# Fitting a helical minibinder to ribosomal protein bL21

A phenylalanine stood out on one strand of our target, with side chains from two binder helices gathered around its ring. That target was bL21, a protein of the bacterial large ribosomal subunit, and the binder was a 93-residue design. Every structure and binding outcome here came from a model, and none was measured.

The target sequence: MYAVVVTGGKQYKVTEGDVLFVEKLDAEVDAAIELDNVLAISKDNGEFVVGKPVVEGAKVTAKVLKQGKAKKVVVFKYKPKKHYRKKQGHRQPYTKIQIEKINA

The starting binder: SKPERMFEQFKQALKELEDDIVDAFEKTGKLEEIDYMEERVETLANIFKLMFLEDDSGVPPEEKEEWKKYADDAFDKLFDKIDEYKEILRKQQ

Computed backbone of the complex, before any changes:
Amino acid sequence: MYAVVVTGGKQYKVTEGDVLFVEKLDAEVDAAIELDNVLAISKDNGEFVVGKPVVEGAKVTAKVLKQGKAKKVVVFKYKPKKHYRKKQGHRQPYTKIQIEKINA
Amino acid sequence: SKPERMFEQFKQALKELEDDIVDAFEKTGKLEEIDYMEERVETLANIFKLMFLEDDSGVPPEEKEEWKKYADDAFDKLFDKIDEYKEILRKQQ
């Protein structure tokens, strides 16, 4: 069984047991959480349910494994202009989670 | 097969969304409702990408190409309808 969920403005295709890195969530390590909206469910029998925009009654639970930041990324601008992006060395906060259960 | 059954249900979701777009225009005539429908089209397009086009989808490459063409054509038609409805409503200011 797969679900498409949205959290932090991004969509993720998930199944039970998946470990993924999502946009930072305000939760303690080892906490149980519910992911925001469930947009679609794909069942093992080939049944595919699409929400309008969410699948009513569907829930995805996960466990927080880690709160962290991605590695610093240095971007070298070869031909700088005022309109170009000037951000260097951004470390994006993330939450590492494990999908525990998809209730459809 | 599982991917084919899923794709048939995706096609049904496209049809239902088209009906909902028409209903939003005819029953409300509100630009904000049409903007909401546009967001739904974008969401469904991303769901299609995640479920049918990614490497772990289980869809054979030849079917990916065919189904992608079908879906792209369908989404273009939905966006065209959205744009048409927005044009009409903006002229009624």
């Amino acid at each position: 069984m797969y679900a498409v969920v949205v959290t932090g403005g991004k969509q993720y295709k998930v199944t039970e047991g998946d470990v993924l890195f999502v946009e930072k969530l305000d939760a303690e390590v080892d906490a149980a959480i519910e992911l925001d909206n469930v947009l679609a469910i794909s069942k093992d029998n080939g049944e595919f349910v699409v929400g309008k925009p969410v699948v009513e009654g569907a829930k995805v639970t996960a466990k927080v494994l880690k709160q962290g930041k991605a590695k610093k990324v240095v971007v070298f601008k070869y031909k700088p202009k005022k309109h170009y992006r000037k951000k260097q060395g951004h470390r994006q906060p993330y939450t590492k989670i494990q999908i525990e259960k998809i209730n459809a | 097969s599982k991917p084919e059954r899923m794709f048939e249900q995706f096609k049904q979701a496209l049809k239902e969304l088209e009906d909902d777009i028409v209903d939003a225009f005819e029953k409300t005539g509100k630009l904000e409702e049409i903007d909401y429908m546009e967001e739904r089209v974008e969401t469904l397009a991303n769901i299609f990408k995640l479920m049918f086009l990614e490497d772990d989808s289980g869809v054979p490459p030849e079917e990916k190409e065919e189904w992608k063409k079908y879906a792209d054509d369908a989404f273009d038609k939905l966006f065209d309808k959205i744009d048409e409805y927005k044009e009409i409503l903006r002229k009624q200011q």

That ring was target Phe48, and binder Met6, Gln9, Phe10, Met51 and Phe52 all lay against it. The binder's first helix followed that strand, while its second reached across target Val4, Leu39 and Ala40. Binder Glu16 and Asp56 formed salt bridges with target Lys52 and Lys13, respectively. Each variant was made from the running best and compared with it.

## 1. Isoleucine 47 to tyrosine

Binder Ile47, on the second helix, rested against target Leu39 and Ala40. With tyrosine there, predicted affinity went down, so isoleucine stayed. The variant could not be placed reliably on the target, which left no new contacts to inspect. Perhaps the ring was too bulky for that hydrophobic patch.

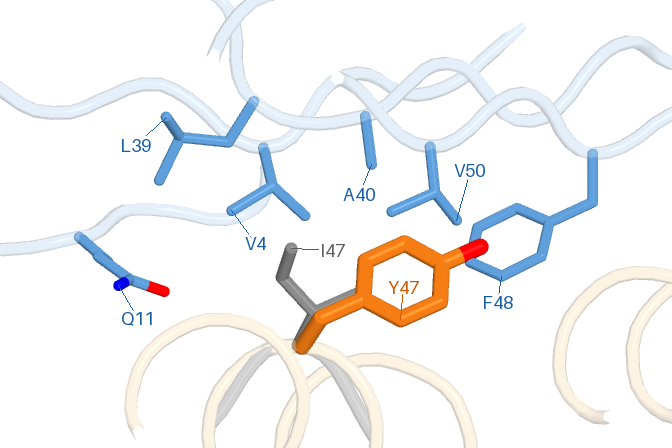
Isoleucine 47 (gray) to tyrosine (orange), overlaid on the earlier pose, with target residues including Leu39, Ala40 and Phe48 in blue. Only one of the repeated predictions is pictured each time, with dashes for its possible hydrogen bonds; the text counts only contacts that most of the models share.

## 2. Arginine 5 to leucine

On the first helix, binder Arg5 hydrogen-bonded to the backbone of target Asn45 and leaned on Gly46. The leucine variant was predicted to bind about as well, and was set aside. It kept the Gly46 contact without the hydrogen bond, suggesting that this bond was worth little.

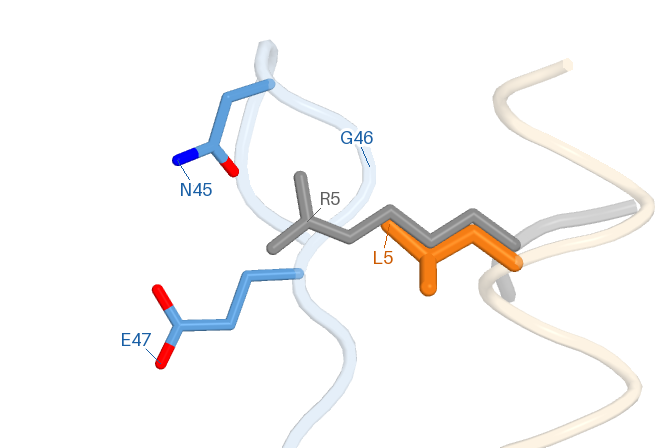
Arginine 5 to leucine, beside target Asn45, Gly46 and Glu47.

## 3. Arginine 5 to serine

The same arginine, still touching target Asn45 and Gly46, next became a small, polar serine. In the model, this variant bound much like the running best, which stayed in place. Serine only grazed Gly46, while binder Gln9 gained a hydrogen bond to that residue's backbone. Apparently, position 5 did not need a long side chain.

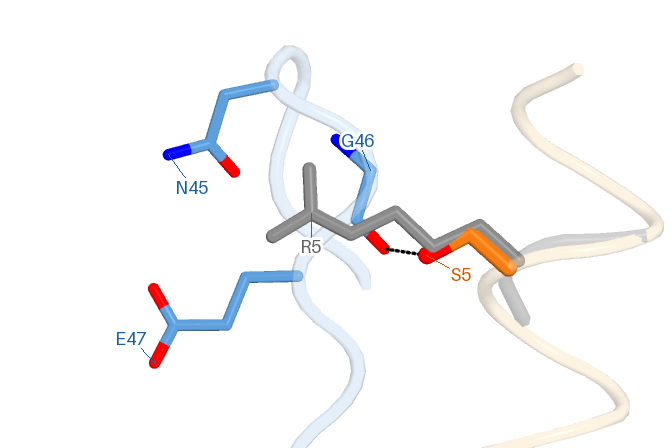
Arginine 5 to serine, beside target Asn45, Gly46 and Glu47.

## 4. Alanine 13 to tyrosine

Farther along the first helix, binder Ala13 touched target Val50. The computed verdict on tyrosine was beneficial, and this became the running best. Tyr13 lay along target Phe48, Val49 and Val50, hydrogen-bonding to the backbones of Phe48 and Val50.

A ring with a hydroxyl plausibly suited a strand offering both greasy side chains and backbone partners. But other contacts shifted too: binder Gln9 gained a bond to the target Gly46 backbone, for example, while binder Tyr36 came away from target Pro53.

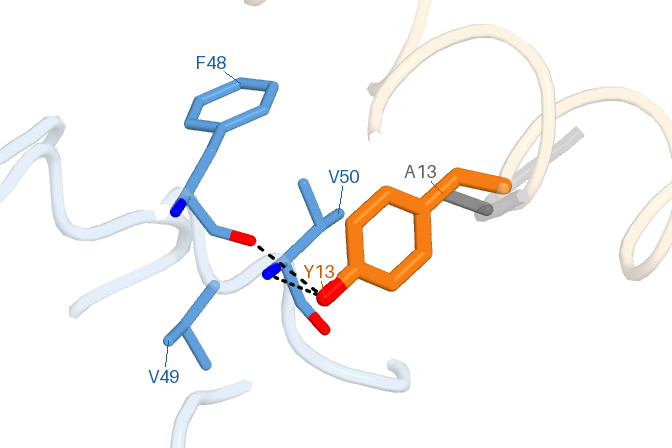
Alanine 13 to tyrosine, with target Phe48, Val49 and Val50.

## 5. Asparagine 46 to glycine

Binder Asn46, on the second helix, touched target Gln11 and hydrogen-bonded to it. Predicted affinity for the glycine variant went up, and the mutation was carried forward. Glycine hardly reached Gln11, but the backbone of binder Thr43 now bonded to it, and binder Arg40 settled against target Lys52. Removing a side chain may have let the helix seat more comfortably.

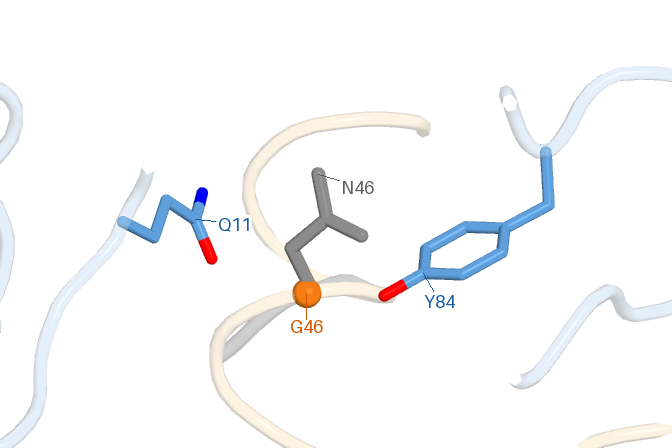
Asparagine 46 to glycine, with the old binder overlaid on the new pose near target Gln11 and Tyr84.

## 6. Lysine 2 to valine and lysine 68 to proline

Binder Lys2 touched target Gly46, whereas Lys68, on the third helix, had no lasting target contact. The variant was predicted to bind worse and was dropped. Val2 still met Gly46 and Pro68 stayed off the interface, but binder Phe52 lost its hold on target Phe48. Proline may have disturbed its helix, although neither mutation was tested alone.

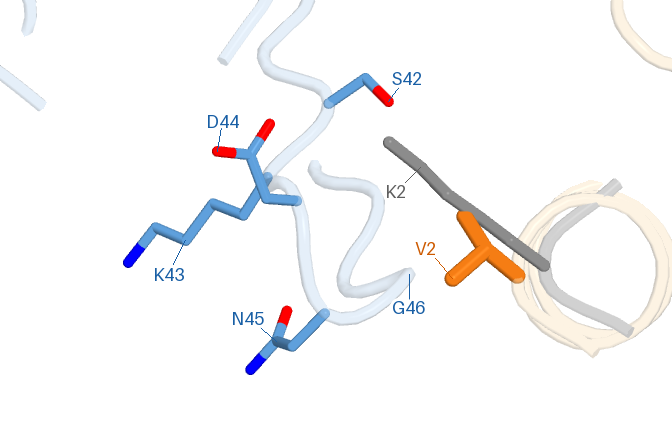
Lysine 2 to valine, beside the target stretch from Ser42 to Gly46.

## 7. Tyrosine 13 to alanine

This reversal removed the binder ring that lay along target Phe48, Val49 and Val50. The variant was modelled as binding about as tightly as the running best, which therefore kept its tyrosine.

Alanine touched only Val50, and several polar contacts elsewhere disappeared, so the contacts did not explain the tie. Tyrosine's earlier advantage may have depended on its surroundings, which now included binder Gly46.

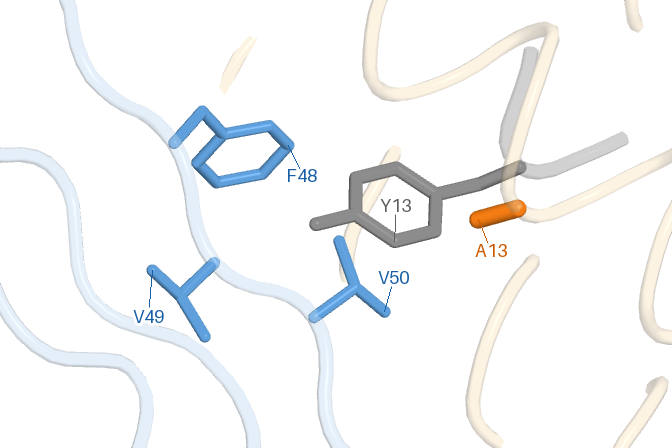
Tyrosine 13 to alanine, with target Phe48, Val49 and Val50.

## 8. Glutamate 38 to aspartate

Binder Glu38, on the second helix, had no regular partner on the target. Shortening it was inconsequential in the prediction, and glutamate stayed. Aspartate found no partner either, and binder Tyr36 and Arg40 lost contacts with target Lys52, seemingly at little cost.

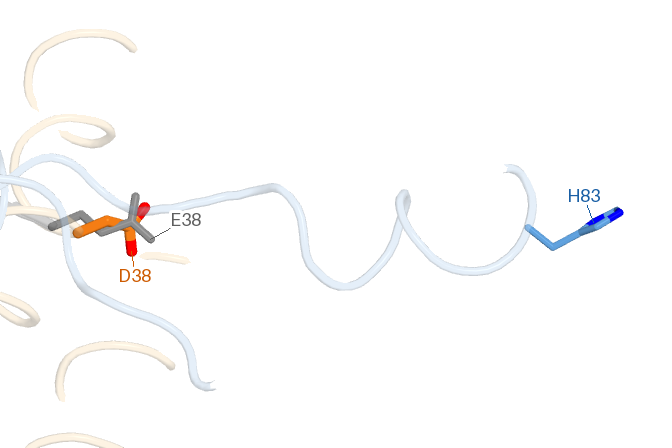
Glutamate 38 to aspartate, with target His83.

## 9. Phenylalanine 48 to histidine and lysine 49 to leucine

Here the mutations fell on the binder's own Phe48 and its second-helix neighbour Lys49, neither in steady contact with the target. Predicted affinity went down sharply, and both were discarded. No dependable arrangement of the complex emerged. One possibility was that the phenylalanine supported the binder's core and polar histidine could not, but the leucine may also have mattered.

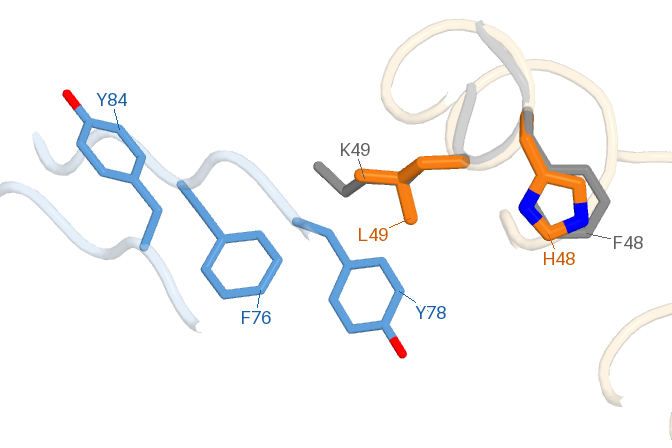
Phenylalanine 48 to histidine and lysine 49 to leucine, with target Phe76, Tyr78 and Tyr84.

## 10. Glutamine 9 to leucine and phenylalanine 79 to tyrosine

Binder Gln9 hydrogen-bonded to the backbones of target Gly46 and Phe48 and lay against Glu47 and Phe48. Binder Phe79, on the third helix, was outside the interface. The variant was predicted to bind worse and was not kept.

Leu9 preserved the packing without the hydrogen bonds, and Tyr79 gained no contact. Losing the amide was a plausible cause, though the paired mutation left that unproven.

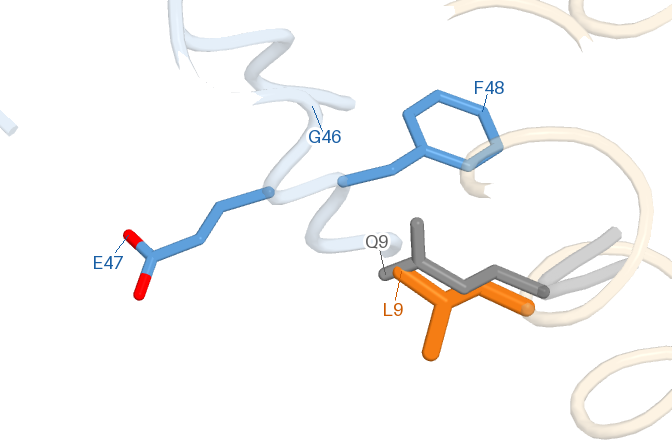
Glutamine 9 to leucine, with target Gly46, Glu47 and Phe48.

## 11. Glutamate 42 to phenylalanine

Binder Glu42, on the second helix, made no sustained contact with the target. With phenylalanine, computed binding was much like that of the running best, and glutamate remained. The ring picked up no contacts, so the added hydrophobic surface presumably went unused.

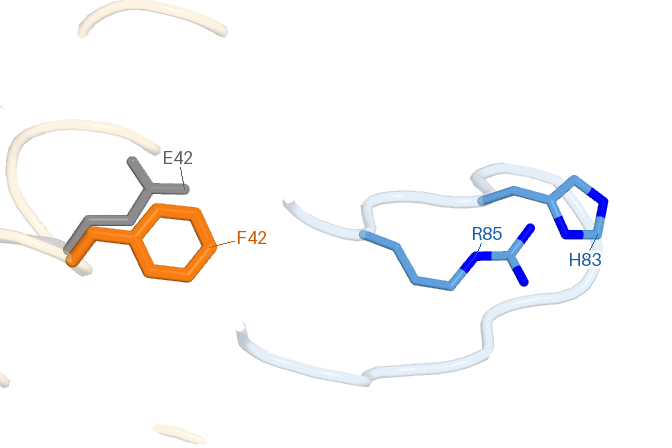
Glutamate 42 to phenylalanine, with target His83 and Arg85.

## 12. Lysine 49 to arginine

Binder Lys49, still without a target partner, was now mutated alone. The model's verdict was inconsequential, and lysine stayed. Arginine kept the positive charge and likewise engaged nothing, which probably explained the tie.

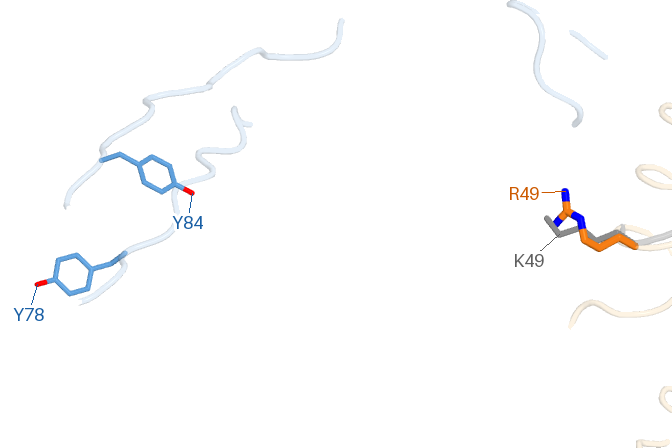
Lysine 49 to arginine, with target Tyr78 and Tyr84.

## 13. Leucine 44 to tyrosine

Binder Leu44, on the second helix, only brushed target Val50. Predicted affinity for the tyrosine variant went up, making it the running best. Tyr44 pressed against Val50 and hydrogen-bonded to the backbone of target Gly51, in the adjoining loop.

Its longer reach and polar tip seemed to outweigh some losses: binder Tyr13 shifted from target Phe48 toward Lys52, and binder Asp20 gave up a salt bridge to that lysine.

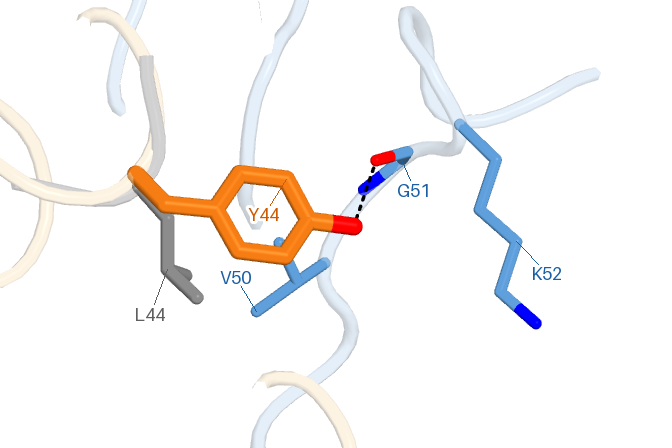
Leucine 44 to tyrosine, with target Val50, Gly51 and Lys52.

## 14. Glutamine 9 to histidine

Binder Gln9 still bridged the backbones of target Gly46 and Phe48 while resting on the latter. The histidine variant was predicted to bind far worse, so glutamine stayed. Histidine touched Glu47 and Phe48 and kept the Phe48 bond, but lost the one to Gly46. Binder Lys2 also lost a bond to the target Lys43 backbone.

A rigid ring may have fitted poorly where a flexible amide had served. Missing bonds alone did not explain the size of the drop, since the earlier leucine variant had lost both of glutamine's and suffered less.

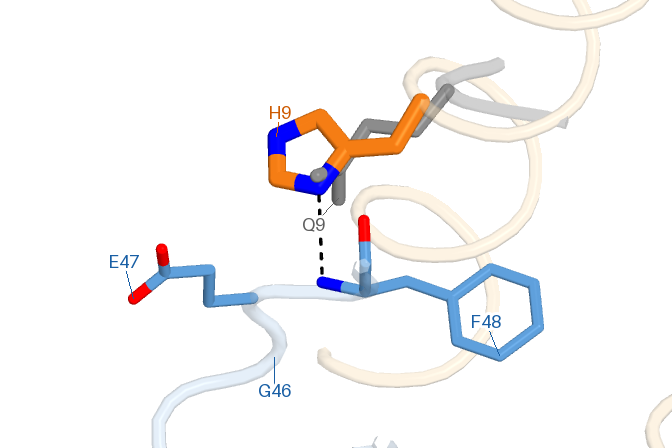
Glutamine 9 to histidine, with target Gly46, Glu47 and Phe48.

## 15. Isoleucine 34 to leucine, threonine 43 to serine and lysine 49 to glycine

Of these second-helix residues, only Thr43 engaged the target, touching Leu39 and bonding through its own backbone to Gln11. The variant bound more loosely in the model and was dropped.

Ser43 added a side-chain bond to Gln11 but lost Leu39, while the other two stayed out of contact. The missing methyl group, or a helix loosened by glycine, could have been responsible; the three effects could not be separated.

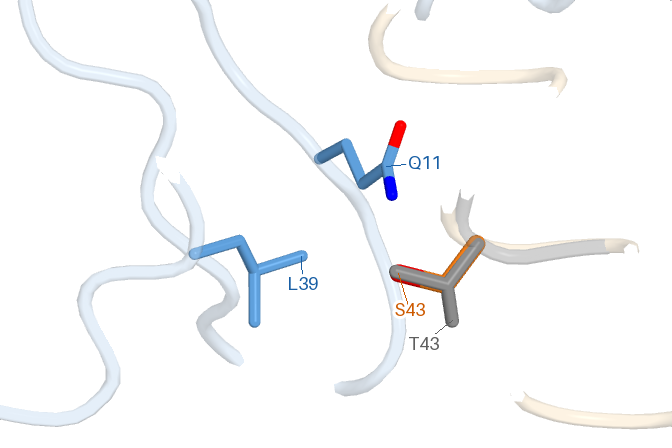
Threonine 43 to serine, with the old binder overlaid on the new pose near target Gln11 and Leu39.

## 16. Glutamate 63 to lysine

Binder Glu63 sat on the third helix, away from the target. Reversing its charge was predicted to be inconsequential, and the running best stood. Lysine made no contact either, and was probably too distant to matter.

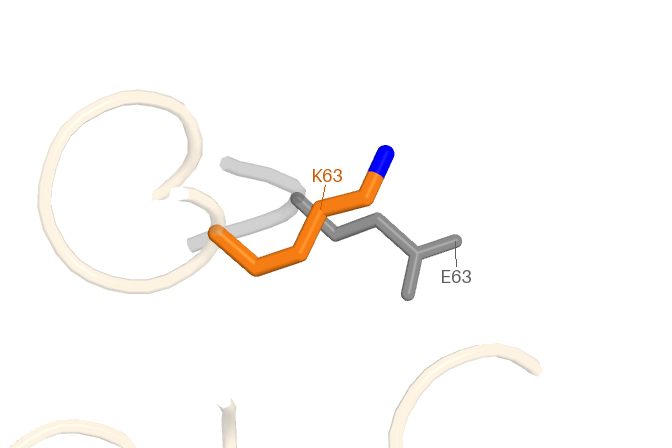
Glutamate 63 to lysine, with no target residue near enough to show.

## 17. Valine 41 to threonine, aspartate 55 to proline and aspartate 76 to lysine

These binder residues lay in the second helix, a loop and the third helix, respectively, none holding on to the target. Predicted affinity went up, and all three mutations were carried forward.

The new residues also stayed off the interface, yet binder Tyr13 regained its bond to the target Phe48 backbone, and binder Tyr36 bonded to the target Lys52 backbone. A stiffer loop or altered charge might have helped indirectly, but no single mutation could be credited.

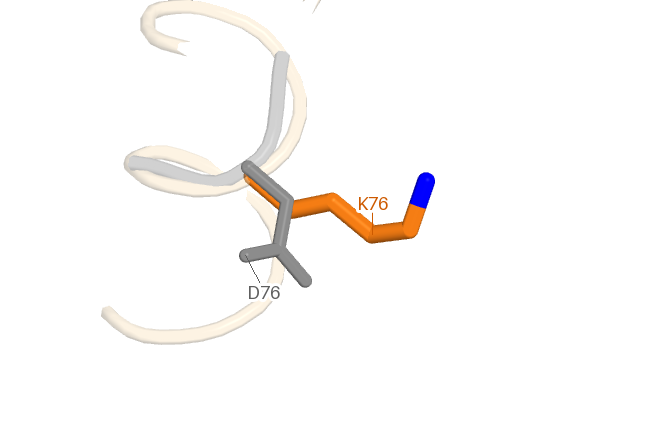
Aspartate 76 to lysine, with no target residue near enough to show.

## 18. Arginine 5 to asparagine and tyrosine 36 to alanine

Binder Arg5 bonded to the backbone of target Asn45, while binder Tyr36 bonded to that of target Lys52 and rested on Pro53. The variant was predicted to bind better, and both mutations were kept.

Asn5 now bonded to the target Gly46 backbone, and Ala36 had no lasting contact. The short amide may have suited the strand, or removing the ring may have eased the fit; neither mutation was tested alone.

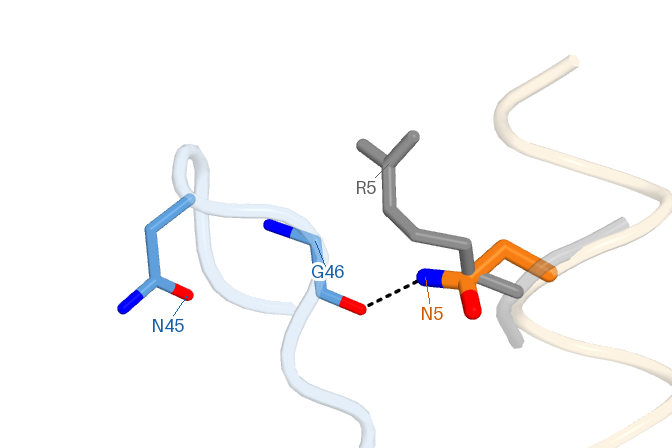
Arginine 5 to asparagine, with target Asn45 and Gly46.

## What the target asked of a binder

That last variant was the best overall, with predicted binding far better than at the start. It carried Asn5, Tyr13, Ala36, Thr41, Tyr44, Gly46, Pro55 and Lys76, and its interface was modelled with confidence.

The final binder: SKPENMFEQFKQYLKELEDDIVDAFEKTGKLEEIDAMEERTETYAGIFKLMFLEPDSGVPPEEKEEWKKYADDAFKKLFDKIDEYKEILRKQQ

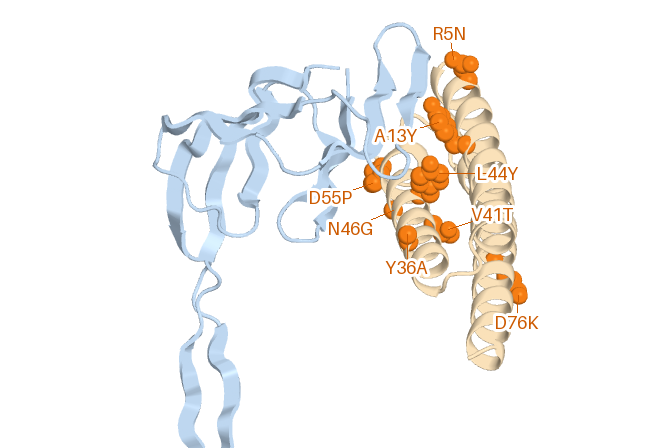
The final complex, with the target pale blue, the binder pale orange and side chains that differ from the start as orange spheres.

The predictions favored a hydrophobic centre, with binder Met6, Phe10, Met51 and Phe52 around target Phe48, and the branched side chains of binder Ile47 and Thr43 on target Leu39. Acidic residues at binder positions 16 and 56 paired with target Lys52 and Lys13. Of all these, only positions 43 and 47 were tested by mutation.

They also favored side chains that hydrogen-bonded to the target backbone from Gly46 to Gly51, most clearly glutamine at binder position 9 and tyrosine at 44. Tyrosine at 13 helped once but later proved dispensable, and position 5 tolerated several side chains. At binder position 46, facing target Gln11, glycine did better than asparagine.

The predictions argued against tyrosine at binder position 47 and especially histidine at 9. Less certainly, because those mutations came in groups, they warned against leucine at 9, serine at 43, proline within a helix and replacing the binder's own Phe48. Single mutations at positions without a target contact brought no predicted gain.